Swap by swap: a 68-residue minibinder against a PIG-L family deacetylase

The target is a PIG-L family deacetylase from unclassified Symploca, and the sequence shown may be only one domain of it.

Target sequence: MNELVVISPHHDDLGFSVPLLLSTWSKLGLSLKFITCFTYSNYAPNKIGLSSQEVTKIRQQEDQEFLLKLGSKHPQINLGLLDAPLRLKCSSDLTCKRKFNEVDLQEAIHLSLQLKDKIGMGSILAPLGLGNHIDHLIVLHACMLLSPDRSIIFYEDLPYAAEISFQEILNNVESIARKIKRPLKSILYKNTDAVKQKKQFANIYRSQITEKDLYNLVQYTRNLGGERIWTDSKTQENLKIIEK

Starting binder sequence: MSDDDDDILGFLFRLFEANPDAFFDFDDDEGLSPAQRRYARLLIIVMVDNPGLSLAEAVARIRRIVRQ

In silico complex, binder last:
């Protein structure tokens, strides 16, 4: 059974997006490995006046608390790359407004080479890129470049997904499906206590979680009754076997 | 960009030049090496994101991006 390599753009994305699913997989004993890409950051809306090094350390500590809450010892790798505000020398408000261009594709190519060495023969859990945050799109493209000869699964980027229509989600999924040449179907993981647990995980990220993001995350989770991923039919069958 | 990478792009260009309509239907496992499959994936991504590009234009763009 191959290792599942979980790829995150930043320290918080997994804790907002799929903490319930990851907790379930961890408790079932799935072999998980975590790679977080853009870990050097100056963005902490709830902690003012800190240096980039201080923000980076706090965010890393929050994500370590998340991994401990999953209830096992999973390998973790932080790539140390500059997040979009530092890399592009822009306000955090502009990171979802940048059009993905050739410079960003070049970044995705470089990232795919770094990831290739660390993924080995593992399967990938990657962001769908919902909400168009440029770092999420770079990670998505890097993971798509690594999709030949392996299973790939996509999670819905929260809280961003809460602000777009289901039709827009479908359009993004169809675009990805064409790029990887595999039809994708959703799997919804329902959880009767989903909202309460999602709040508990999201509140780990004290430097990051705002009232607006928490509301959006909770409403999306309430409407779904859980968390949703997207993958091909073969991978879906393999997950059913593993999850029994 | 290595000489091996440029050879891969040249090979993929020749492979798909004769039948560009089959490009998106090509099976990833049909005789391509892992490196060839990665570059074929990059070509597909570029062409899906830029539907007005020819195959030659997509290859040229990839060469430019990879050399930087």
């Amino acid at each position: 059974m191959n290792e599942l390599v979980v790829i995150s753009p930043h320290h918080d994305d997994l804790g907002f997006s799929v903490p319930l699913l990851l907790s379930t997989w961890s408790k079932l004993g799935l072999s998980l490995k975590f790679i977080t890409c853009f870990t050097y950051s100056n963005y902490a809306p709830n902690k003012i006046g800190l240096s980039s090094q201080e923000v980076t350390k706090i965010r890393q500590q929050e994500d370590q608390e998340f991994l401990l809450k999953l209830g096992s010892k999973h390998p973790q790798i932080n790539l140390g790359l500059l997040d979009a505000p530092l890399r592009l020398k822009c306000s955090s408000d502009l990171t979802c407004k940048r059009k993905f261009n050739e410079v960003d594709l070049q970044e995705a190519i470089h990232l795919s080479l770094q990831l290739k060495d660390k993924i080995g023969m593992g399967s990938i859990l990657a962001p769908l890129g919902l909400g168009n945050h440029i770092d999420h799109l770079i990670v998505l493209h890097a993971c798509m470049l690594l999709s030949p000869d392996r299973s790939i699964i996509f999670y819905e980027d929260l809280p961003y997904a809460a602000e777009i229509s289901f039709q827009e989600i479908l359009n993004n999924v169809e675009s990805i499906a064409r790029k990887i040449k595999r039809p994708l179907k959703s799997i919804l993981y329902k959880n009767t206590d989903a909202v309460k647990q999602k709040k508990q995980f999201a509140n780990i990220y004290r430097s990051q979680i705002t009232e607006k993001d928490l509301y959006n995350l909770v409403q999306y989770t309430r409407n779904l009754g859980g968390e949703r991923i997207w993958t091909d039919s073969k991978t879906q069958e393999n997950l059913k076997i593993i999850e029994k | 960009m290595s000489d091996d990478d440029d050879d891969i792009l040249g090979f993929l260009f020749r492979l798909f030049e004769a039948n560009p309509d089959a490009f998106f239907d090509f099976d990833d496992d049909e005789g391509l090496s892992p490196a060839q499959r990665r570059y074929a994936r990059l070509l597909i991504i570029v062409m899906v994101d830029n539907p007005g590009l020819s195959l030659a234009e997509a290859v040229a763009r990839i060469r430019r991006i990879v050399r930087q």

Every structure and every verdict on binding below came from computation, and no experiment stands behind any of them.

Trial 1 made one swap, I44->Q, in the starting design, which served as the first template (the design each new variant is built from and compared with). I44 sits on the binder's helix 3, where it lay against the target's K179 and K181. The I44->Q mutant was predicted to bind the target just as the template does, so the template stayed as it was. Q44 kept both lysine contacts, and its side chain added a hydrogen bond to the backbone of the target's R178. Perhaps that new bond made up for the greasy surface given away.

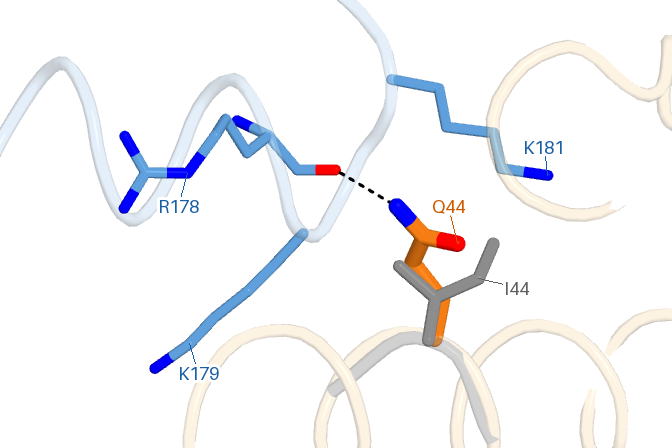
Close-up of I44->Q, with the old binder side chain in gray, the new one in orange and the target's R178, K179 and K181 in blue. Dashes in these pictures mark polar contacts in a single prediction; the text goes by what most predictions agree on, which may be fewer bonds.

Trial 2 swapped R41->L, also on helix 3. R41 was a busy residue: it rested on the target's L145, P148 and I180, and its side chain hydrogen-bonded to S147 and to the backbone of K179. It also sat near the target's R182, another positive charge. In this model, R41->L appeared to leave the binder no better or worse at binding the target, and R41 stayed in the template. L41 touched only L145 and P148. The lost hydrogen bonds may have been offset by removing the repulsion from R182.

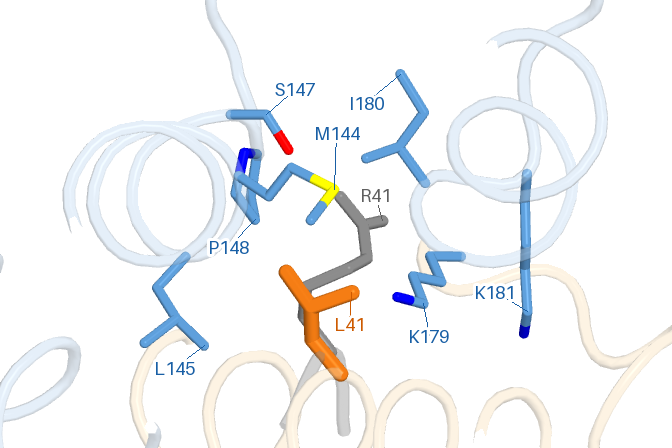
Close-up of R41->L beside the target's L145, S147, P148, K179 and I180.

Trial 3 made four swaps at once: F23->Y, L42->F, D49->G and I65->K. On helix 2, F23 only grazed the target's K181. On helix 3, L42 nestled among the target's L105, I109 and L145, while D49 formed a salt bridge, a pairing of opposite charges, with K179. On helix 4, I65 lay against E102 and Q106, and its backbone hydrogen-bonded to Q106. The likely effect of the set was that binding got much weaker, by the model's estimate, and none of it was kept. The model could not place this variant reliably, so there are no new contacts to read. Glycine has no charge to offer K179, which may be part of the story, but the four swaps can't be separated.

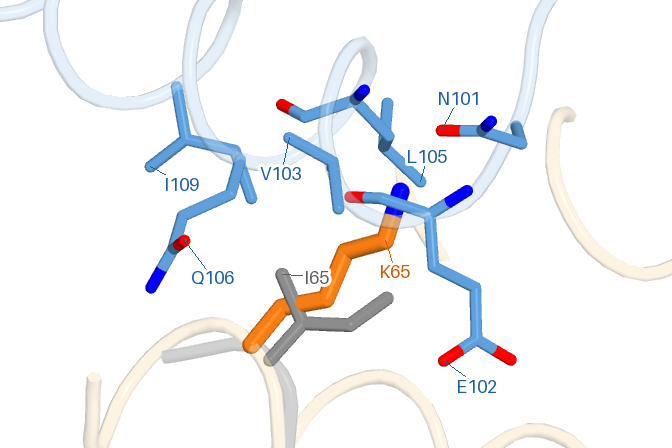
Close-up of I65->K, laid onto the earlier design's pose, near the target's E102, L105, Q106 and I109.

Trial 4 combined F24->M, R38->Y, L42->R and R61->L. F24, on helix 2, just reached the target's K181. R38, on helix 3, sat near K116, a target residue of the same charge. L42 filled its place among L105, I109 and L145, and R61, on helix 4, lay along E102 and formed a salt bridge with it. The predicted binding outcome, with the template as the point of comparison, was a large loss, and the template was unchanged. M24 still made only slight contact with K181, and Y38 reached L145. R42 kept I109 and L145 but lost L105, and L61 touched E102 without the salt bridge. A charge placed among greasy residues and a broken salt bridge are both plausible culprits, though the trial can't say which mattered.

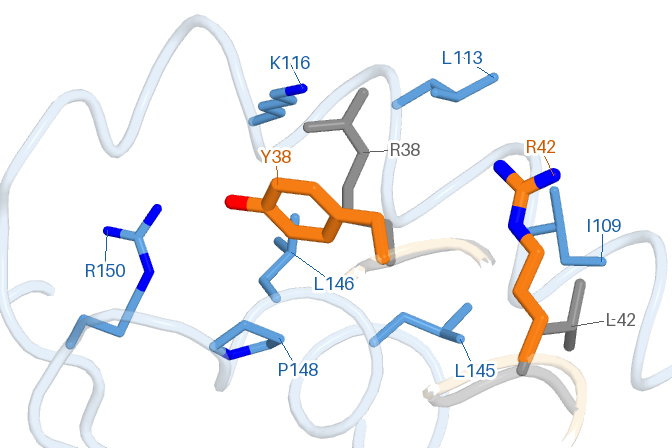
Close-up of R38->Y and L42->R, with the target's I109, K116 and L145 among the residues drawn.

Trial 5 returned to position 41 with a single swap, R41->W, replacing the arginine that touched L145, P148 and I180 and hydrogen-bonded to S147 and the K179 backbone. The R41->W mutant was predicted to bind the target far less avidly than the template, and it was dropped. W41 lay against P148, I180 and K181, lost L145 and made neither hydrogen bond, while the binder's I44 lost its contact with K181. Since R41->L also gave up those hydrogen bonds and came out level, the sheer size of tryptophan is the likelier problem.

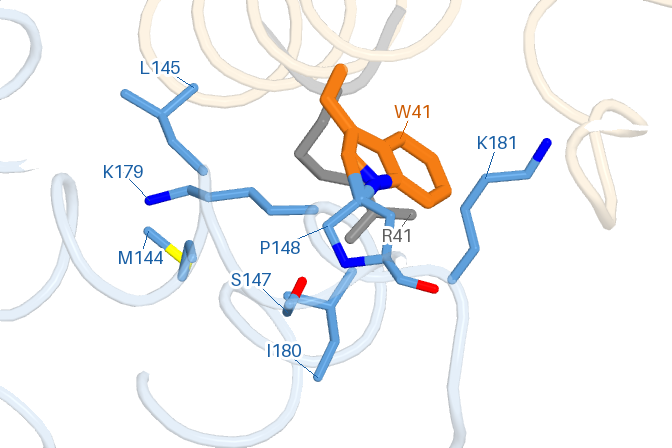
Close-up of R41->W beside the target's L145, P148, K179, I180 and K181.

Trial 6 brought together F24->L, D27->N, R41->P and R61->K. F24 and D27, both on helix 2, had only light contact with the target's K181. R41 had the contacts already described, and R61 held its salt bridge with E102. In this model, the four swaps appeared to leave the binder worse at binding the target, so they went no further. L24 now rested on K181, the N27 side chain hydrogen-bonded to the backbone of I180, and K61 kept the salt bridge. P41 touched only L145 and P148, and F26 lost a backbone hydrogen bond to K181. Proline fits poorly inside a helix, which makes R41->P a reasonable suspect but not a proven one.

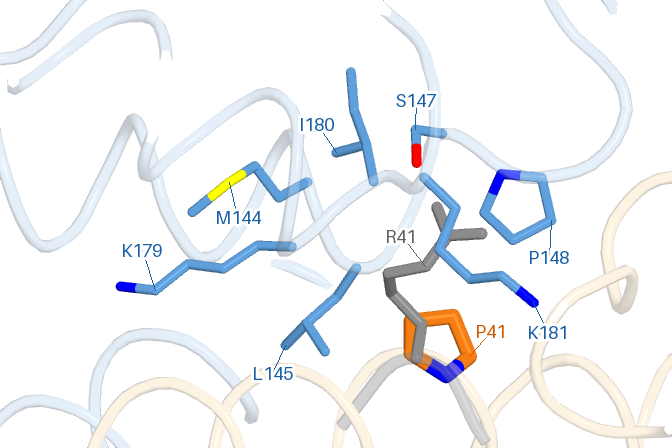
Close-up of R41->P beside the target's L145, S147, P148, K179 and I180.

Trial 7 swapped P20->G on helix 2, at a position with no lasting contact with the target. The likely effect of P20->G was that binding got neither stronger nor weaker, as the model saw it, and P20 stayed. G20 made no lasting contact either, which fits a position away from the interface.

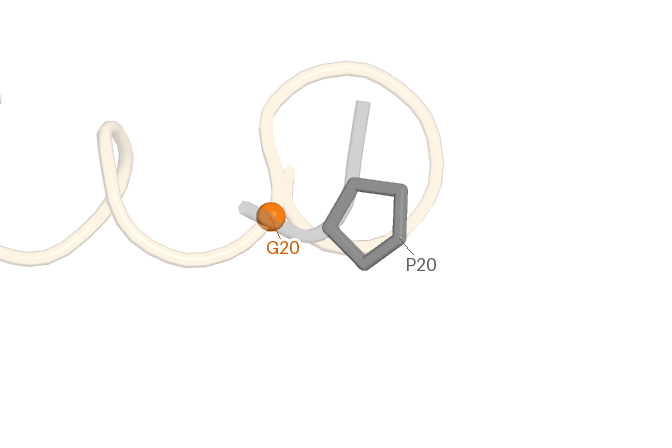
Close-up of P20->G, where no target residue is close enough to be drawn.

Trial 8 made four swaps: F26->Y, D29->N, R37->A and V46->I. F26, on helix 2, gave a backbone hydrogen bond to the target's K181. D29, in a loop, sat near D149, a target residue of the same charge. On helix 3, R37 lay on P148 and formed a salt bridge with D149, while V46 brushed L105. The predicted binding outcome, with the template as the point of comparison, was a wash, and the template stood. Y26 lay against K181, R182 and P183, N29 hydrogen-bonded to D149, and I46 settled on L105. A37 kept P148 but lost the salt bridge. Relieving the repulsion between D29 and D149 may have helped pay for that loss.

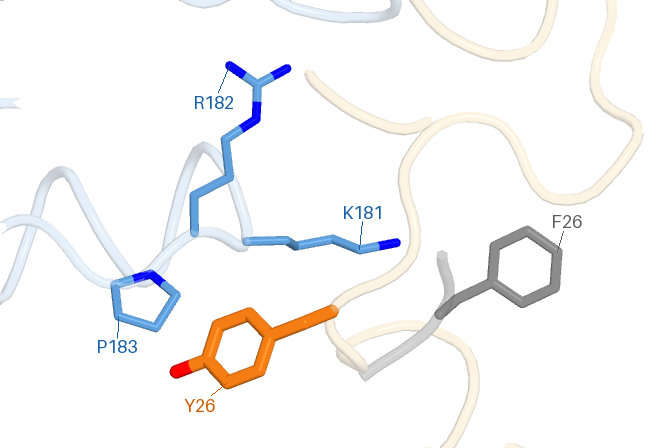
Close-up of F26->Y, with the old binder laid onto the new pose, near the target's K181, R182 and P183.

Trial 9 swapped I45->M on helix 3, where I45 touched the target's M144, L145 and K179. The I45->M mutant was predicted to bind the target about as well as the template, and I45 was retained. M45 kept all three contacts and added H141. Nearby, F26 exchanged its backbone hydrogen bond for contacts with A177, K181 and P183. One greasy side chain replaced another of similar size, so a level result is no surprise.

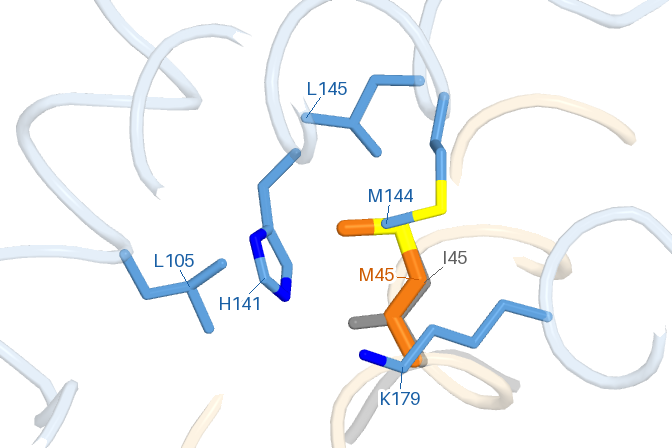
Close-up of I45->M among the target's H141, M144, L145 and K179.

Trial 10 combined F23->H, D28->E, R37->M and Q68->I. F23 and D28, on helix 2, made only slight contact with the target's K181. R37 held its salt bridge with D149, and Q68, at the end of the chain, gave a backbone hydrogen bond to Q106. In this model, the set appeared to leave the binder worse at binding the target, and all four were discarded. H23 still just grazed K181, E28 touched nothing consistently, and I68 kept its backbone bond while also resting on Q106. M37 touched P148 and D149 but, being uncharged, could not form the salt bridge. That loss may have contributed, yet R37->A lost it too, in a set that came out level.

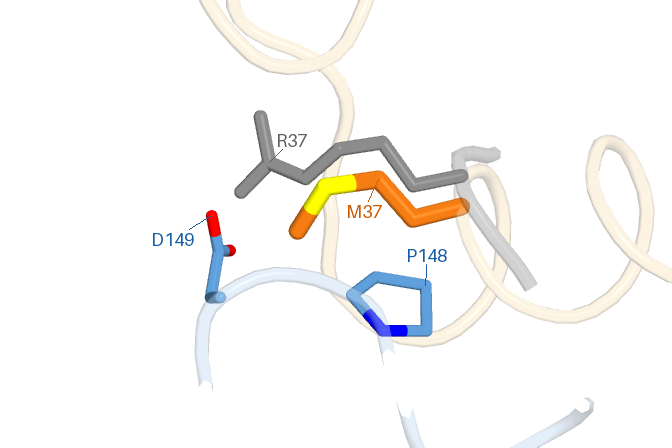
Close-up of R37->M beside the target's P148 and D149.

Trial 11 made one swap, R38->W, at the helix 3 position where arginine faced the like-charged K116 of the target. The likely effect of R38->W was that binding got stronger, a plain gain by prediction, and W38 was carried forward in a new template. W38 lay against I109 and L145. The likely reason is that a broad aromatic surface suits these greasy residues better than a charge held near K116.

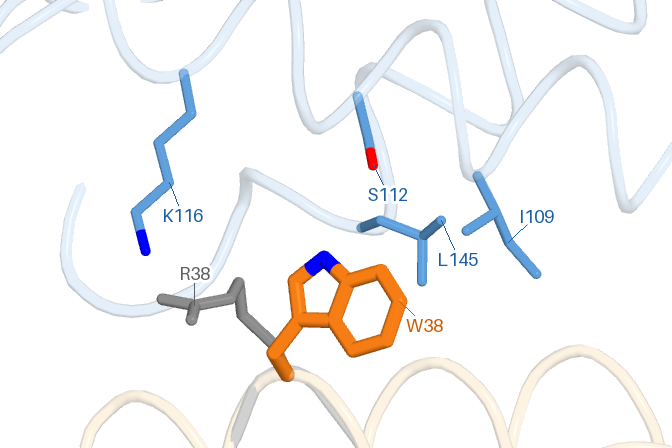
Close-up of R38->W near the target's I109, S112, K116 and L145.

Trial 12 tried R41->M in the new template, where R41 still had its original contacts. The predicted binding outcome for R41->M, with the template as the point of comparison, was a wash, and R41 stayed. M41 kept L145, P148 and I180 but lost the hydrogen bonds to S147 and the K179 backbone, while W38 gained one to S112. As with leucine, losing the charge near R182 may have balanced the lost bonds.

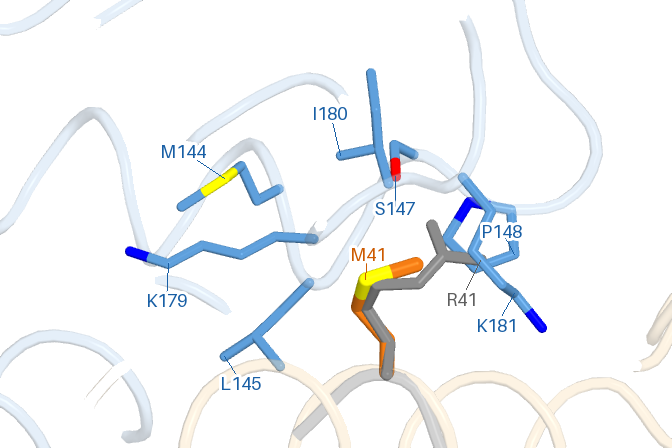
Close-up of R41->M beside the target's L145, S147, P148, K179 and I180.

Trial 13 combined F24->D, D28->T, R37->K and R41->M. In this template F24 had no lasting contact and D28 only brushed the target's R182. R37 held P148 and the salt bridge with D149, and R41 was unchanged. The four-swap mutant was predicted to bind the target more avidly than the template, again a plain gain, and all four swaps were carried forward alongside W38. D24 formed a salt bridge with K181, K37 preserved the one with D149, and T28 touched nothing consistently. M41 lay among M144, L145, K179 and I180. F26 and D27 now rested on P148, and the D27 side chain hydrogen-bonded to the D149 backbone. Because R41->M alone had come out level, the new charge pairing at D24 is a likelier contributor, though no trial isolated it.

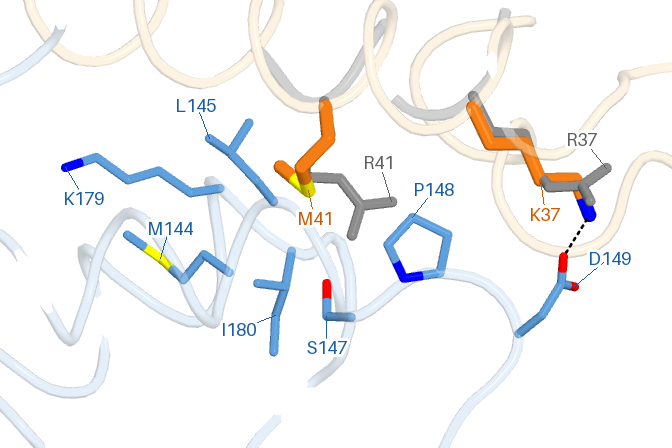
Close-up of R41->M and R37->K, with the target's L145, P148, D149, K179 and I180 among the residues drawn.

Trial 14 repeated I44->Q in this newer template, where I44 again touched K179 and K181. In this model, I44->Q appeared to leave the binder no better or worse at binding the target, and I44 stayed. Q44 kept both lysines and again hydrogen-bonded to the R178 backbone. Elsewhere, D24 exchanged its salt bridge with K181 for a backbone hydrogen bond, and F26 and D27 lost P148. Gains and losses seem to have cancelled.

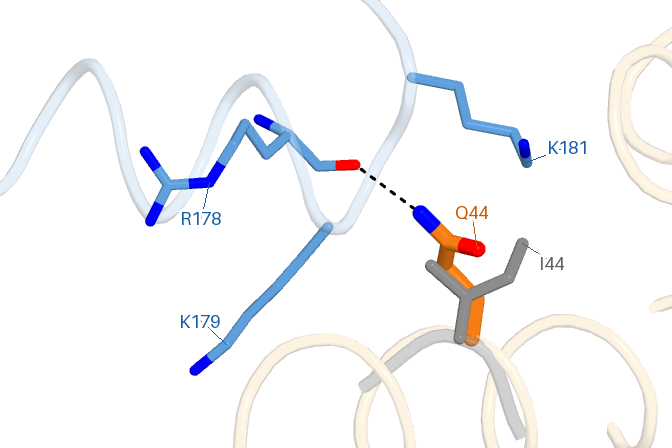
Close-up of I44->Q in the newer template, near the target's R178, K179 and K181.

Trial 15 made four swaps: D24->F, W38->R, M41->R and I44->L. The first three restored residues of the starting design. D24 held its salt bridge with K181, W38 lay against I109, S112 and L145 with a hydrogen bond to S112, M41 sat among M144, L145, K179 and I180, and I44 touched K179 and K181. The likely effect of the set was that binding got weaker, according to the model, so the template was kept. F24 rested on K181 and L44 kept both lysines. R41 regained its hydrogen bonds, along with its place near R182. R38 was again beside K116, and that like charge, together with the lost D24 salt bridge, is a fair guess at the cause.

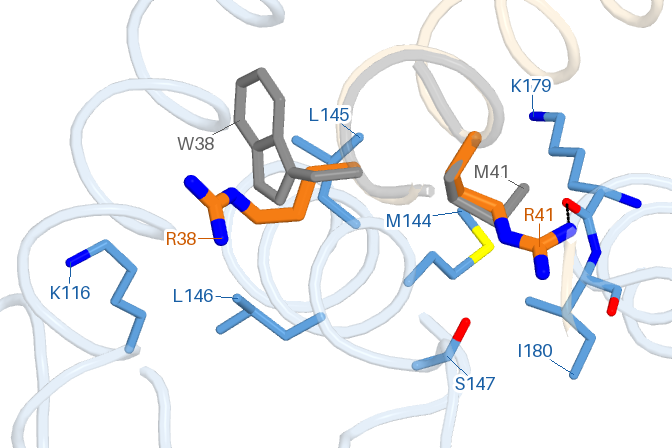
Close-up of M41->R and W38->R, with the target's K116, M144, L145, S147 and K179 among the residues drawn.

The overall best was therefore the design from trial 13, which carries D24, T28, K37, W38 and M41. It was predicted to bind far better than the starting design.

Final binder sequence: MSDDDDDILGFLFRLFEANPDAFDDFDTDEGLSPAQKWYAMLLIIVMVDNPGLSLAEAVARIRRIVRQ

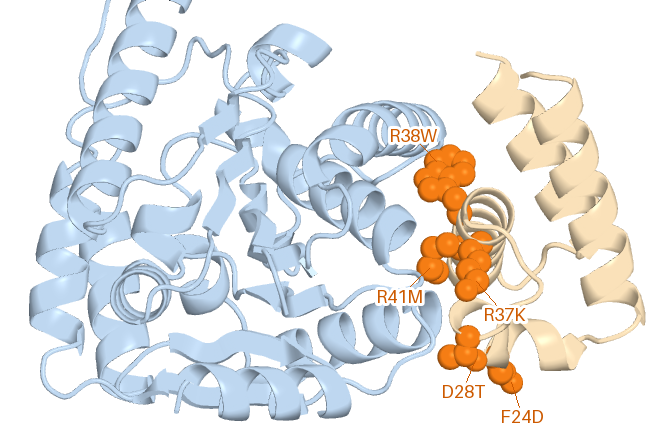
The whole final complex, with the target in pale blue, the binder in pale orange and the side chains that differ from the start as orange spheres.

Taken together, the predictions favor a binder whose helix 3 offers a greasy face to the target's I109, M144, L145 and I180, with charged residues around it matched to their opposites. Position 38 has the clearest lesson: tryptophan beat arginine on its own, so a large aromatic is favored there and a positive charge near K116 is best avoided. Position 41 accepted arginine, leucine or methionine, but not bulky tryptophan; proline is suspect, having appeared only in a losing set. Position 44 took isoleucine or glutamine equally well, and position 45 took isoleucine or methionine. Leucine at 42 looks worth keeping, since both sets that replaced it fell far behind, though neither isolated it.

For the charges, the predictions favor an acid at 24 facing K181, an acid at 49 facing K179, a base at 37 facing D149, and bases at 61 and 64 facing E102. The support is uneven: 24, 37, 49 and 61 were tested only in sets, one set without the charge at 37 still came out level, and 64 was never changed. Isoleucine at 65 also fits its place beside E102 and Q106, but its one replacement came in a crowded set. Position 20, away from the interface, appears free to vary.